Side-chain replacements in a nanobody against a DUF47 family protein

A methionine on one of the target's helices is the most distinctive residue of this site, with five side chains of the starting nanobody gathered around it. The target is a DUF47 family protein from Actinomycetota. Every structure and binding outcome here is computed rather than measured.

Target sequence: MGIRDFIHFLEEHQDRLKRSQSLSDEEREETLREAETMVGMADAAIRELESVIVNRRLNLPEEHAVRFAQDVFLYLREEEEKIKEALREPAPRDAAEGPL

Starting nanobody: QVQLQESGGGLVQAGGSLRLSCAASGSIADVMFATWYRQAPGKQREWVATMLREGSKFYASSVEGRFTLSRDNAKNTVYLQMNSLKPEDTAVYYCNLKKDGRSYWGQGTQVTVSS

Backbone model:
């Protein structure tokens, strides 16, 4: 999955947030779960990129490129956290409750 | 409509291994996300791992290095190999597949790790 796919899902979540008053409970919970998954994947990507910096001999341009990629994942992570917070403000269901 | 069946849970001693399966009733080749979650009694559901359509795999820090995702498109099945299991891995594990804008869930499979 590239950053393009991550951005596509963020845009979909942002569109759902714009119409949050019309979301069913199931759609709201699904969006929260998806956002949680996107945050988790961004965190994992940041850790993998940090491992590259620590374990490889990178020249300065190479290190800058890896840190730029980390910054993009941090931005995407922050945006998905905003989605989660916005959906939780009006007495929503706990994201930990699955559809079971 | 896709139906999912999880299996492979059970009781295992710490340090042991289990392989969870998530068998789908239809093709998984175009599944966008295949995700495992887990939930221990009295705790919030926790994201465990996600595999993308292209085969990229992401793991929570608590399981990285111990758990491995894989899939078999011919069998329409996603796997979670769990090695070096710890008591804190005890939970009901749920499979979720995102396909065609829809999420599909399994019933969950219990994993119990004794010390």

Numbering runs sequentially along each chain, with no antibody scheme. The methionine is target M41, and its neighbours on the binder are F33, W47, T50, L52 and F58. Elsewhere, the binder's CDR3 faces a charged patch that includes target E30 and E34. Each variant is made from the best design so far, called the parent sequence, and all replacements are in the binder.

L52F enlarges a CDR2 leucine that rests against target M1 and M41. What it does, basically, is reduce predicted binding. The variant cannot be placed on the target with confidence, so it is only an inference that a rigid ring fits this space less well than leucine.

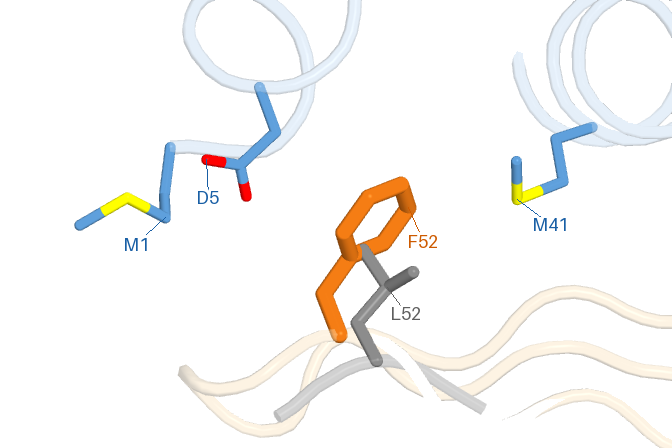
L52F beside target M1, D5 and M41, with the old side chain gray, the new one orange and target residues blue. Only one of the repeated predictions is pictured each time, with dashes for its possible hydrogen bonds; the discussion ignores those that don't recur across predictions.

F33I replaces a CDR1 ring that contacts target F9, M38 and M41. In silico, its affinity is on par with the parent sequence, which stays unchanged. Isoleucine keeps only target F9, and binder M32 loses its own contact with that residue. Apparently the ring's reach to the two methionines is dispensable.

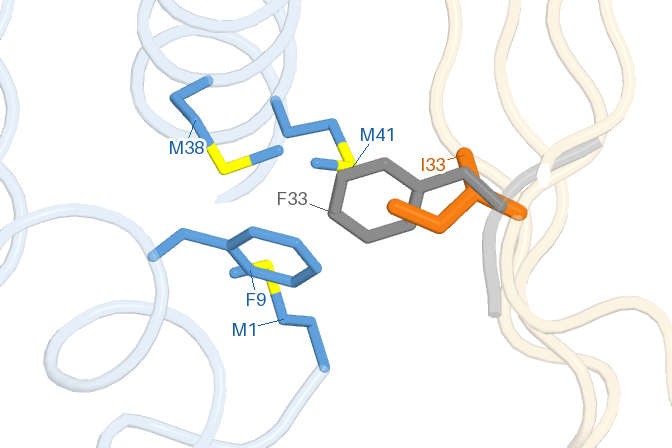
F33I with target M1, F9, M38 and M41.

S56F puts a large aromatic group where a CDR2 serine just grazes target M1. With it, the modelled binder appears to bind less tightly. No reliable pose emerges, though one possibility is that this edge of the interface has no pocket for a hydrophobic group.

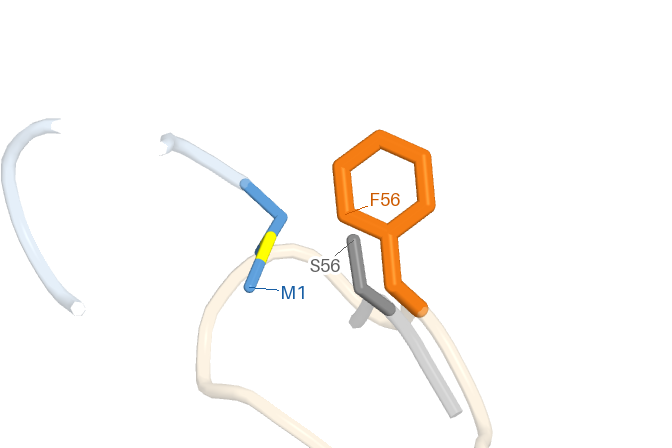
S56F next to target M1.

F58M swaps the CDR2 phenylalanine lying against target M41 and A44 for a flexible, still hydrophobic side chain. Set against the parent sequence, it is predicted to be worse. Its placement is uncertain, but the result suggests that the flat ring offers something hydrophobicity alone does not.

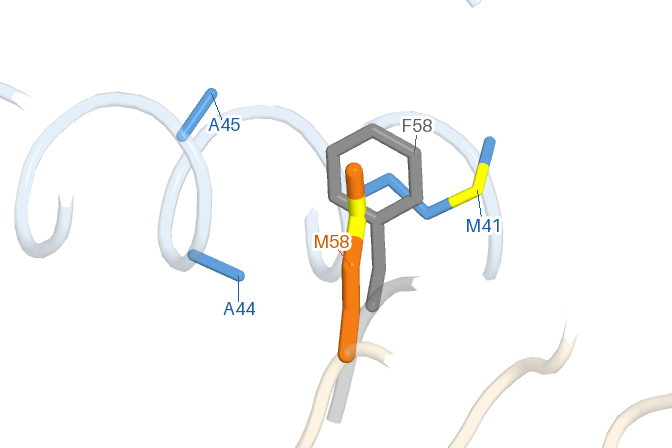
F58M with target M41, A44 and A45.

T35Y enlarges a CDR1 threonine in faint contact with target T37. If it is engineered into this binder, the target is expected to find it a looser partner. There is no trustworthy pose to inspect, and tyrosine may simply need more room than this position has.

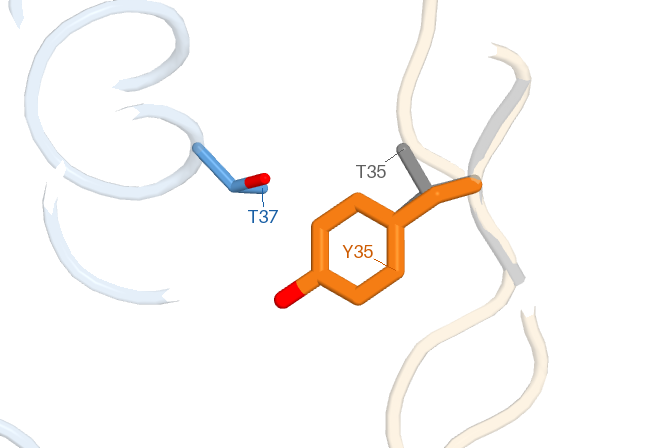
T35Y near target T37, with the variant laid onto the earlier design's pose.

S103N changes a CDR3 serine that hydrogen-bonds to target E30. What it does is boost predicted binding, and it joins the parent sequence. Asparagine lies against target E30 and hydrogen-bonds to both E30 and E34. The longer reach of its amide probably outweighs the losses elsewhere, which include the salt bridge from binder K98 to target E30.

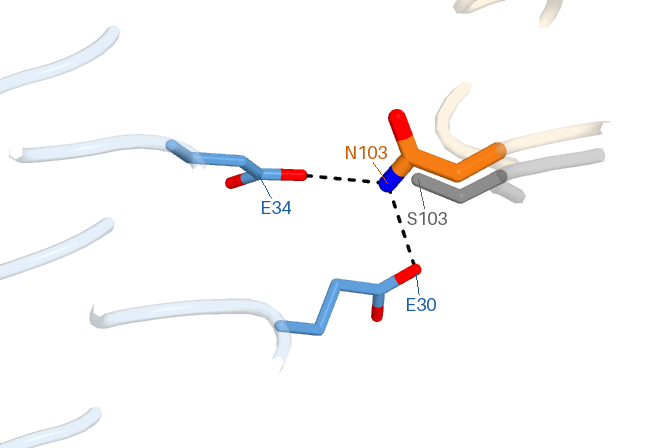
S103N with target E30 and E34.

E54T removes the charge from a CDR2 glutamate that now only brushes target M1. Computed affinity is level with the parent sequence, so E54 stays. Threonine makes no lasting contact, which suggests that trading one marginal side chain for a smaller one matters little.

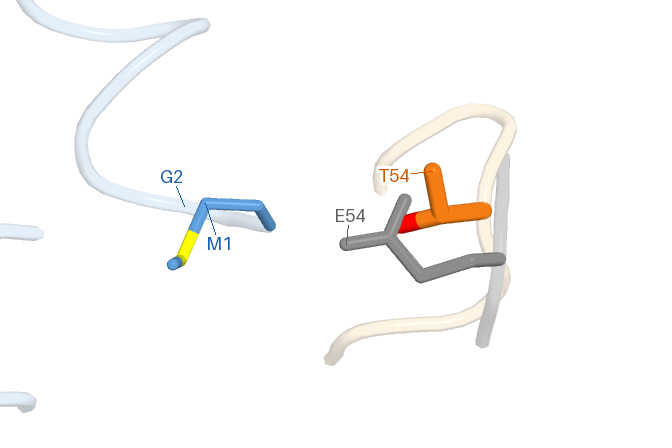
E54T near target M1 and G2.

N103D turns the amide bonded to target E30 and E34 into a carboxylate. With it, the binder appears in the prediction to bind far less tightly, and no dependable pose is found. Aspartate has almost the same shape as asparagine, but it cannot donate those hydrogen bonds and would likely repel both glutamates.

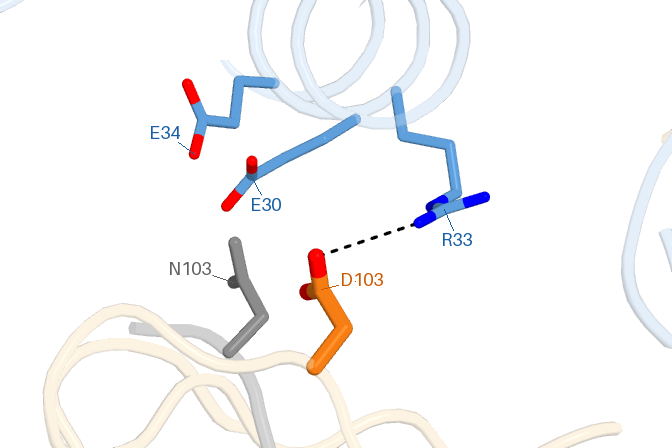
N103D with target E30, R33 and E34.

S56I replaces a CDR2 serine that, in the current parent sequence, hydrogen-bonds to the backbone of target M1. The computed comparison comes out worse. Isoleucine only skims M1, and binder R45 loses its contact with target R33 and its salt bridge to target E36. Together with S56F, this suggests that a small polar residue suits the spot better than a hydrophobic one.

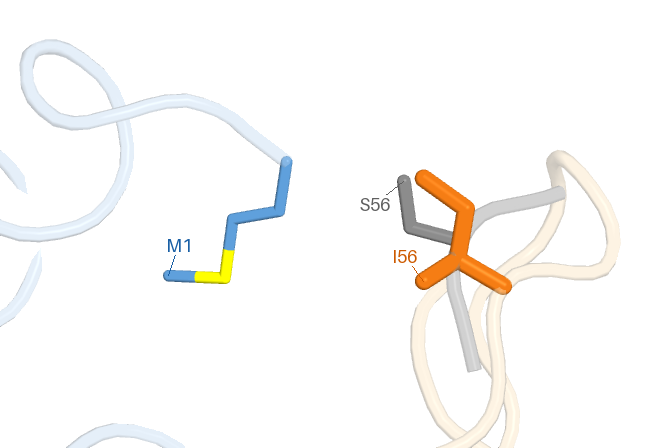
S56I next to target M1.

F33K puts a charge in place of the CDR1 ring, which currently touches target M1, F9, M38 and M41. If lysine goes in here, the target is predicted to find the binder a much looser partner. The complex cannot be modelled confidently. A likely cause is the cost of burying a charge among nonpolar side chains.

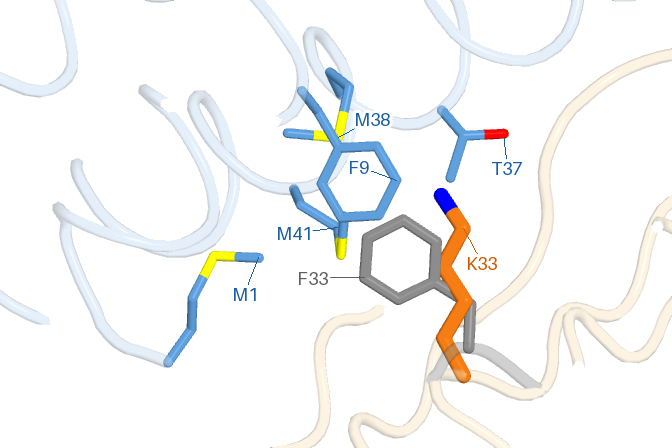
F33K with target M1, F9, M38 and M41, the variant laid onto the earlier design's pose.

G101E adds a side chain to a CDR3 glycine that has no stable contact with the target. Its effect, basically, is to raise predicted affinity, and it is carried forward with S103N. The glutamate makes only glancing contact with target H8, so the contacts do not explain the gain. Replacing glycine may restrict the loop's flexibility, but that is a guess.

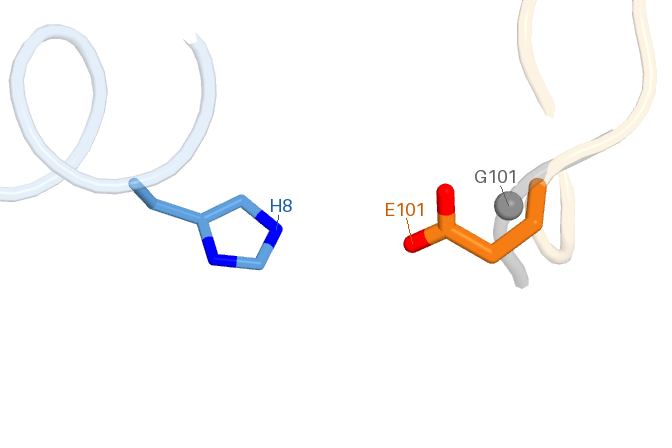
G101E near target H8.

F58S strips away the CDR2 ring that now covers target M41, A44 and A45. In silico, affinity falls sharply relative to the parent sequence, and the variant has no convincing pose. Since methionine also falls short here, the position probably needs a broad aromatic face against the helix.

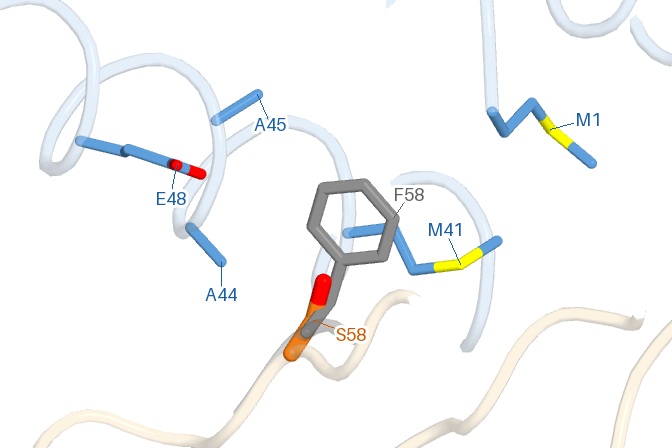
F58S with target M41, A44, A45 and E48.

N103S restores the original CDR3 serine where asparagine now hydrogen-bonds to target E30, R33 and E34. With it, the modelled binder appears to hold the target much less tightly. Serine reaches only E30, and the return of binder K98's salt bridge to that residue does not compensate. This supports the idea that asparagine's value lies in linking several polar partners.

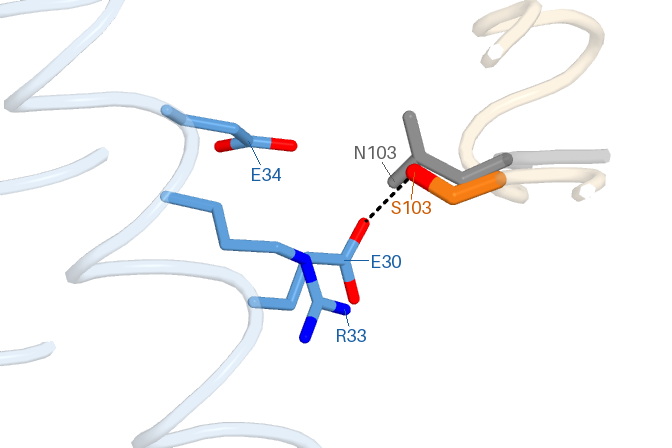
N103S with target E30, R33 and E34.

F33T puts a small, branched residue in place of the CDR1 ring contacting target F9, M38 and M41. Against the parent sequence, it is predicted to be far better, and it is kept. Threonine touches only target F9, while binder M32 gains target D5 and H8, and binder L52 gains target G2. A smaller residue may let its neighbours settle against the target's N-terminal region. Isoleucine also kept only F9 yet brought no gain, so threonine's size or hydroxyl may matter, although the two were tried in different parent sequences.

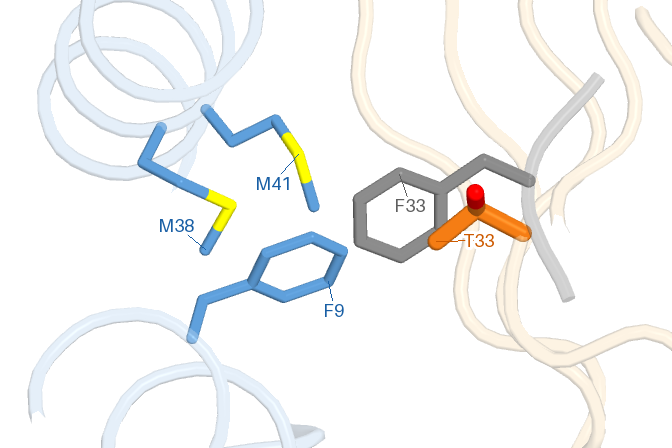
F33T with target F9, M38 and M41.

E54H replaces the CDR2 glutamate, which now sits near the like charge of target D5. With histidine engineered in, the target is expected to find the binder a far looser partner. The pose shifts, histidine finds no consistent contact, and binder M32, L52 and F58 lose target D5, G2 and A45, respectively. Because E54T was neutral earlier, the ring is a likelier culprit than the missing charge.

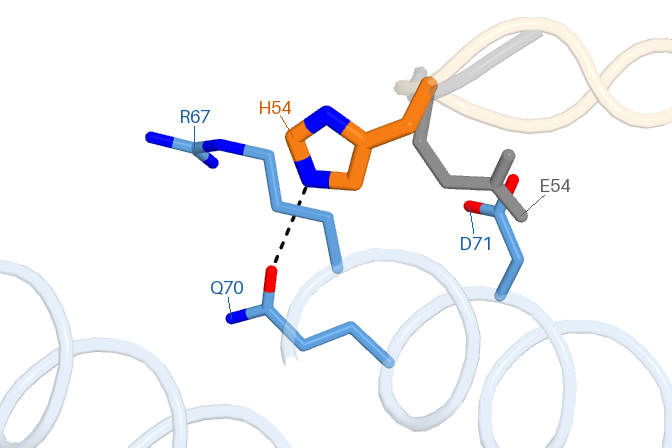
E54H with target R67, Q70 and D71, the old binder laid onto the new pose.

M32H changes the CDR1 methionine lying across target D5, H8 and F9. What it does is leave predicted binding about where it was, and M32 stays. Histidine scarcely reaches F9, and binder E101 loses a hydrogen bond it has formed with target H8. These contacts may be worth little, which is a reason not to credit the F33T gain to M32 alone.

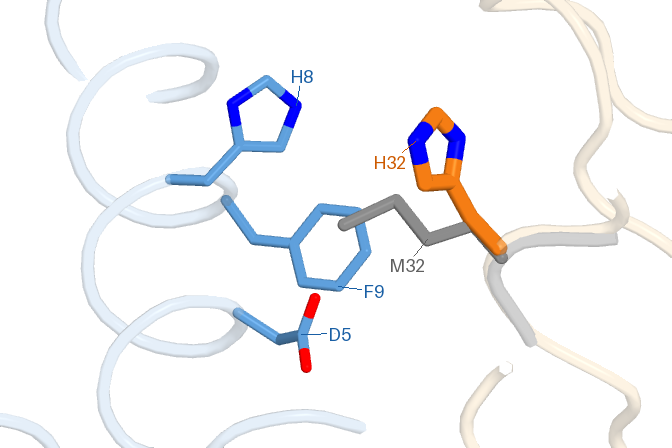
M32H with target D5, H8 and F9.

K98R alters a CDR3 lysine that leans on target F9, forms a salt bridge with target E34 and sits near the like charge of target R16. Computed affinity declines relative to the parent sequence. Arginine keeps all of this and adds a salt bridge to target E12, while binder R45 loses contact with target R33. The contacts do not clearly explain the decline, though the bulkier charged group may fit poorly beside R16.

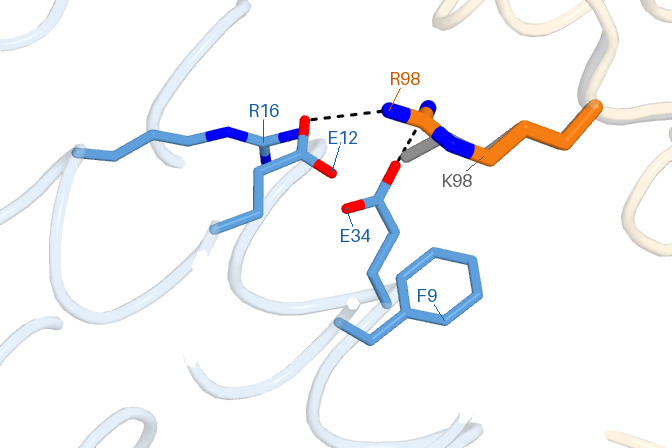
K98R with target F9, E12, R16 and E34.

Y59A trims a CDR2 tyrosine whose link to target R47 is a backbone hydrogen bond. With it, the binder is predicted to bind about as tightly, and the parent sequence keeps Y59. Alanine makes the same bond, presumably because the ring plays no part in it.

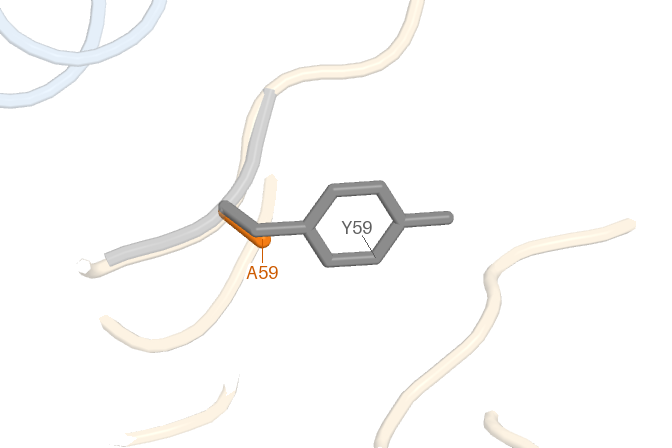
Y59A, with no target residue close enough to be drawn.

L52D puts a carboxylate where the CDR2 leucine nestles against target G2, D5 and M41. Compared with the parent sequence, the predicted result is far worse, and no pose can be assigned confidently. Aspartate would probably give up nonpolar contact with M41 while bringing a negative charge close to D5.

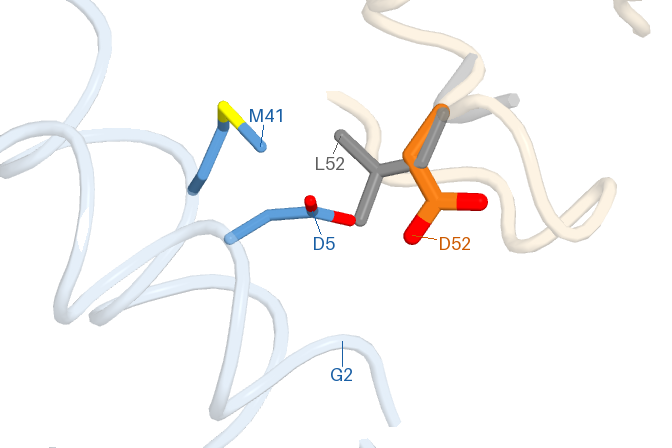
L52D with target G2, D5 and M41, the variant laid onto the earlier design's pose.

The best design overall is F33T+G101E+S103N. It is predicted to bind far better than the starting nanobody, and its interface is modelled with confidence.

Final sequence: QVQLQESGGGLVQAGGSLRLSCAASGSIADVMTATWYRQAPGKQREWVATMLREGSKFYASSVEGRFTLSRDNAKNTVYLQMNSLKPEDTAVYYCNLKKDERNYWGQGTQVTVSS

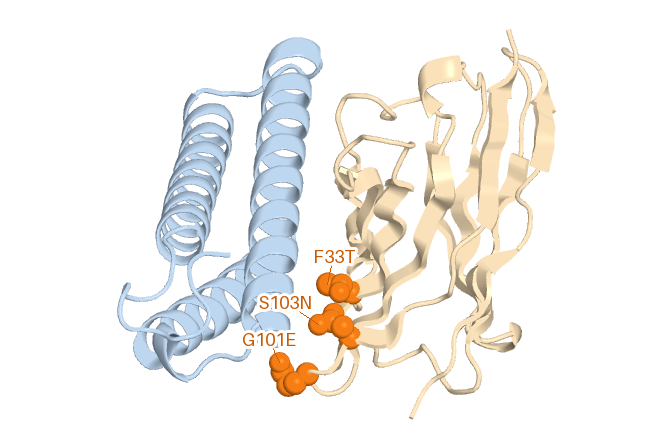
The whole final complex, with the target pale blue, the binder pale orange and the side chains of F33T+G101E+S103N as orange spheres.

The predictions favor a binder that covers target M41 with well-fitted hydrophobic side chains: leucine at binder position 52 and phenylalanine at 58. Binder W47 and T50 complete that patch, while binder Y37, R45 and W105 meet target R33 and binder E64 pairs with target R47, though none of these was varied. Facing target F9, threonine is the favored residue at binder position 33. In CDR3, the predictions favor asparagine at 103 to bridge target E30, R33 and E34, lysine at 98, and glutamate over glycine at 101. Binder positions 32 and 59 tolerate the replacements tried.

The predictions argue against aspartate at binder position 52 or 103, lysine at 33, aromatic bulk at 35, 52 or 54, hydrophobic residues at 56, and loss of the ring at 58. Nor do they reward every added salt bridge or removed like charge, as K98R and E54H show, so they favor a side chain that fits its space as well as its neighbours' chemistry.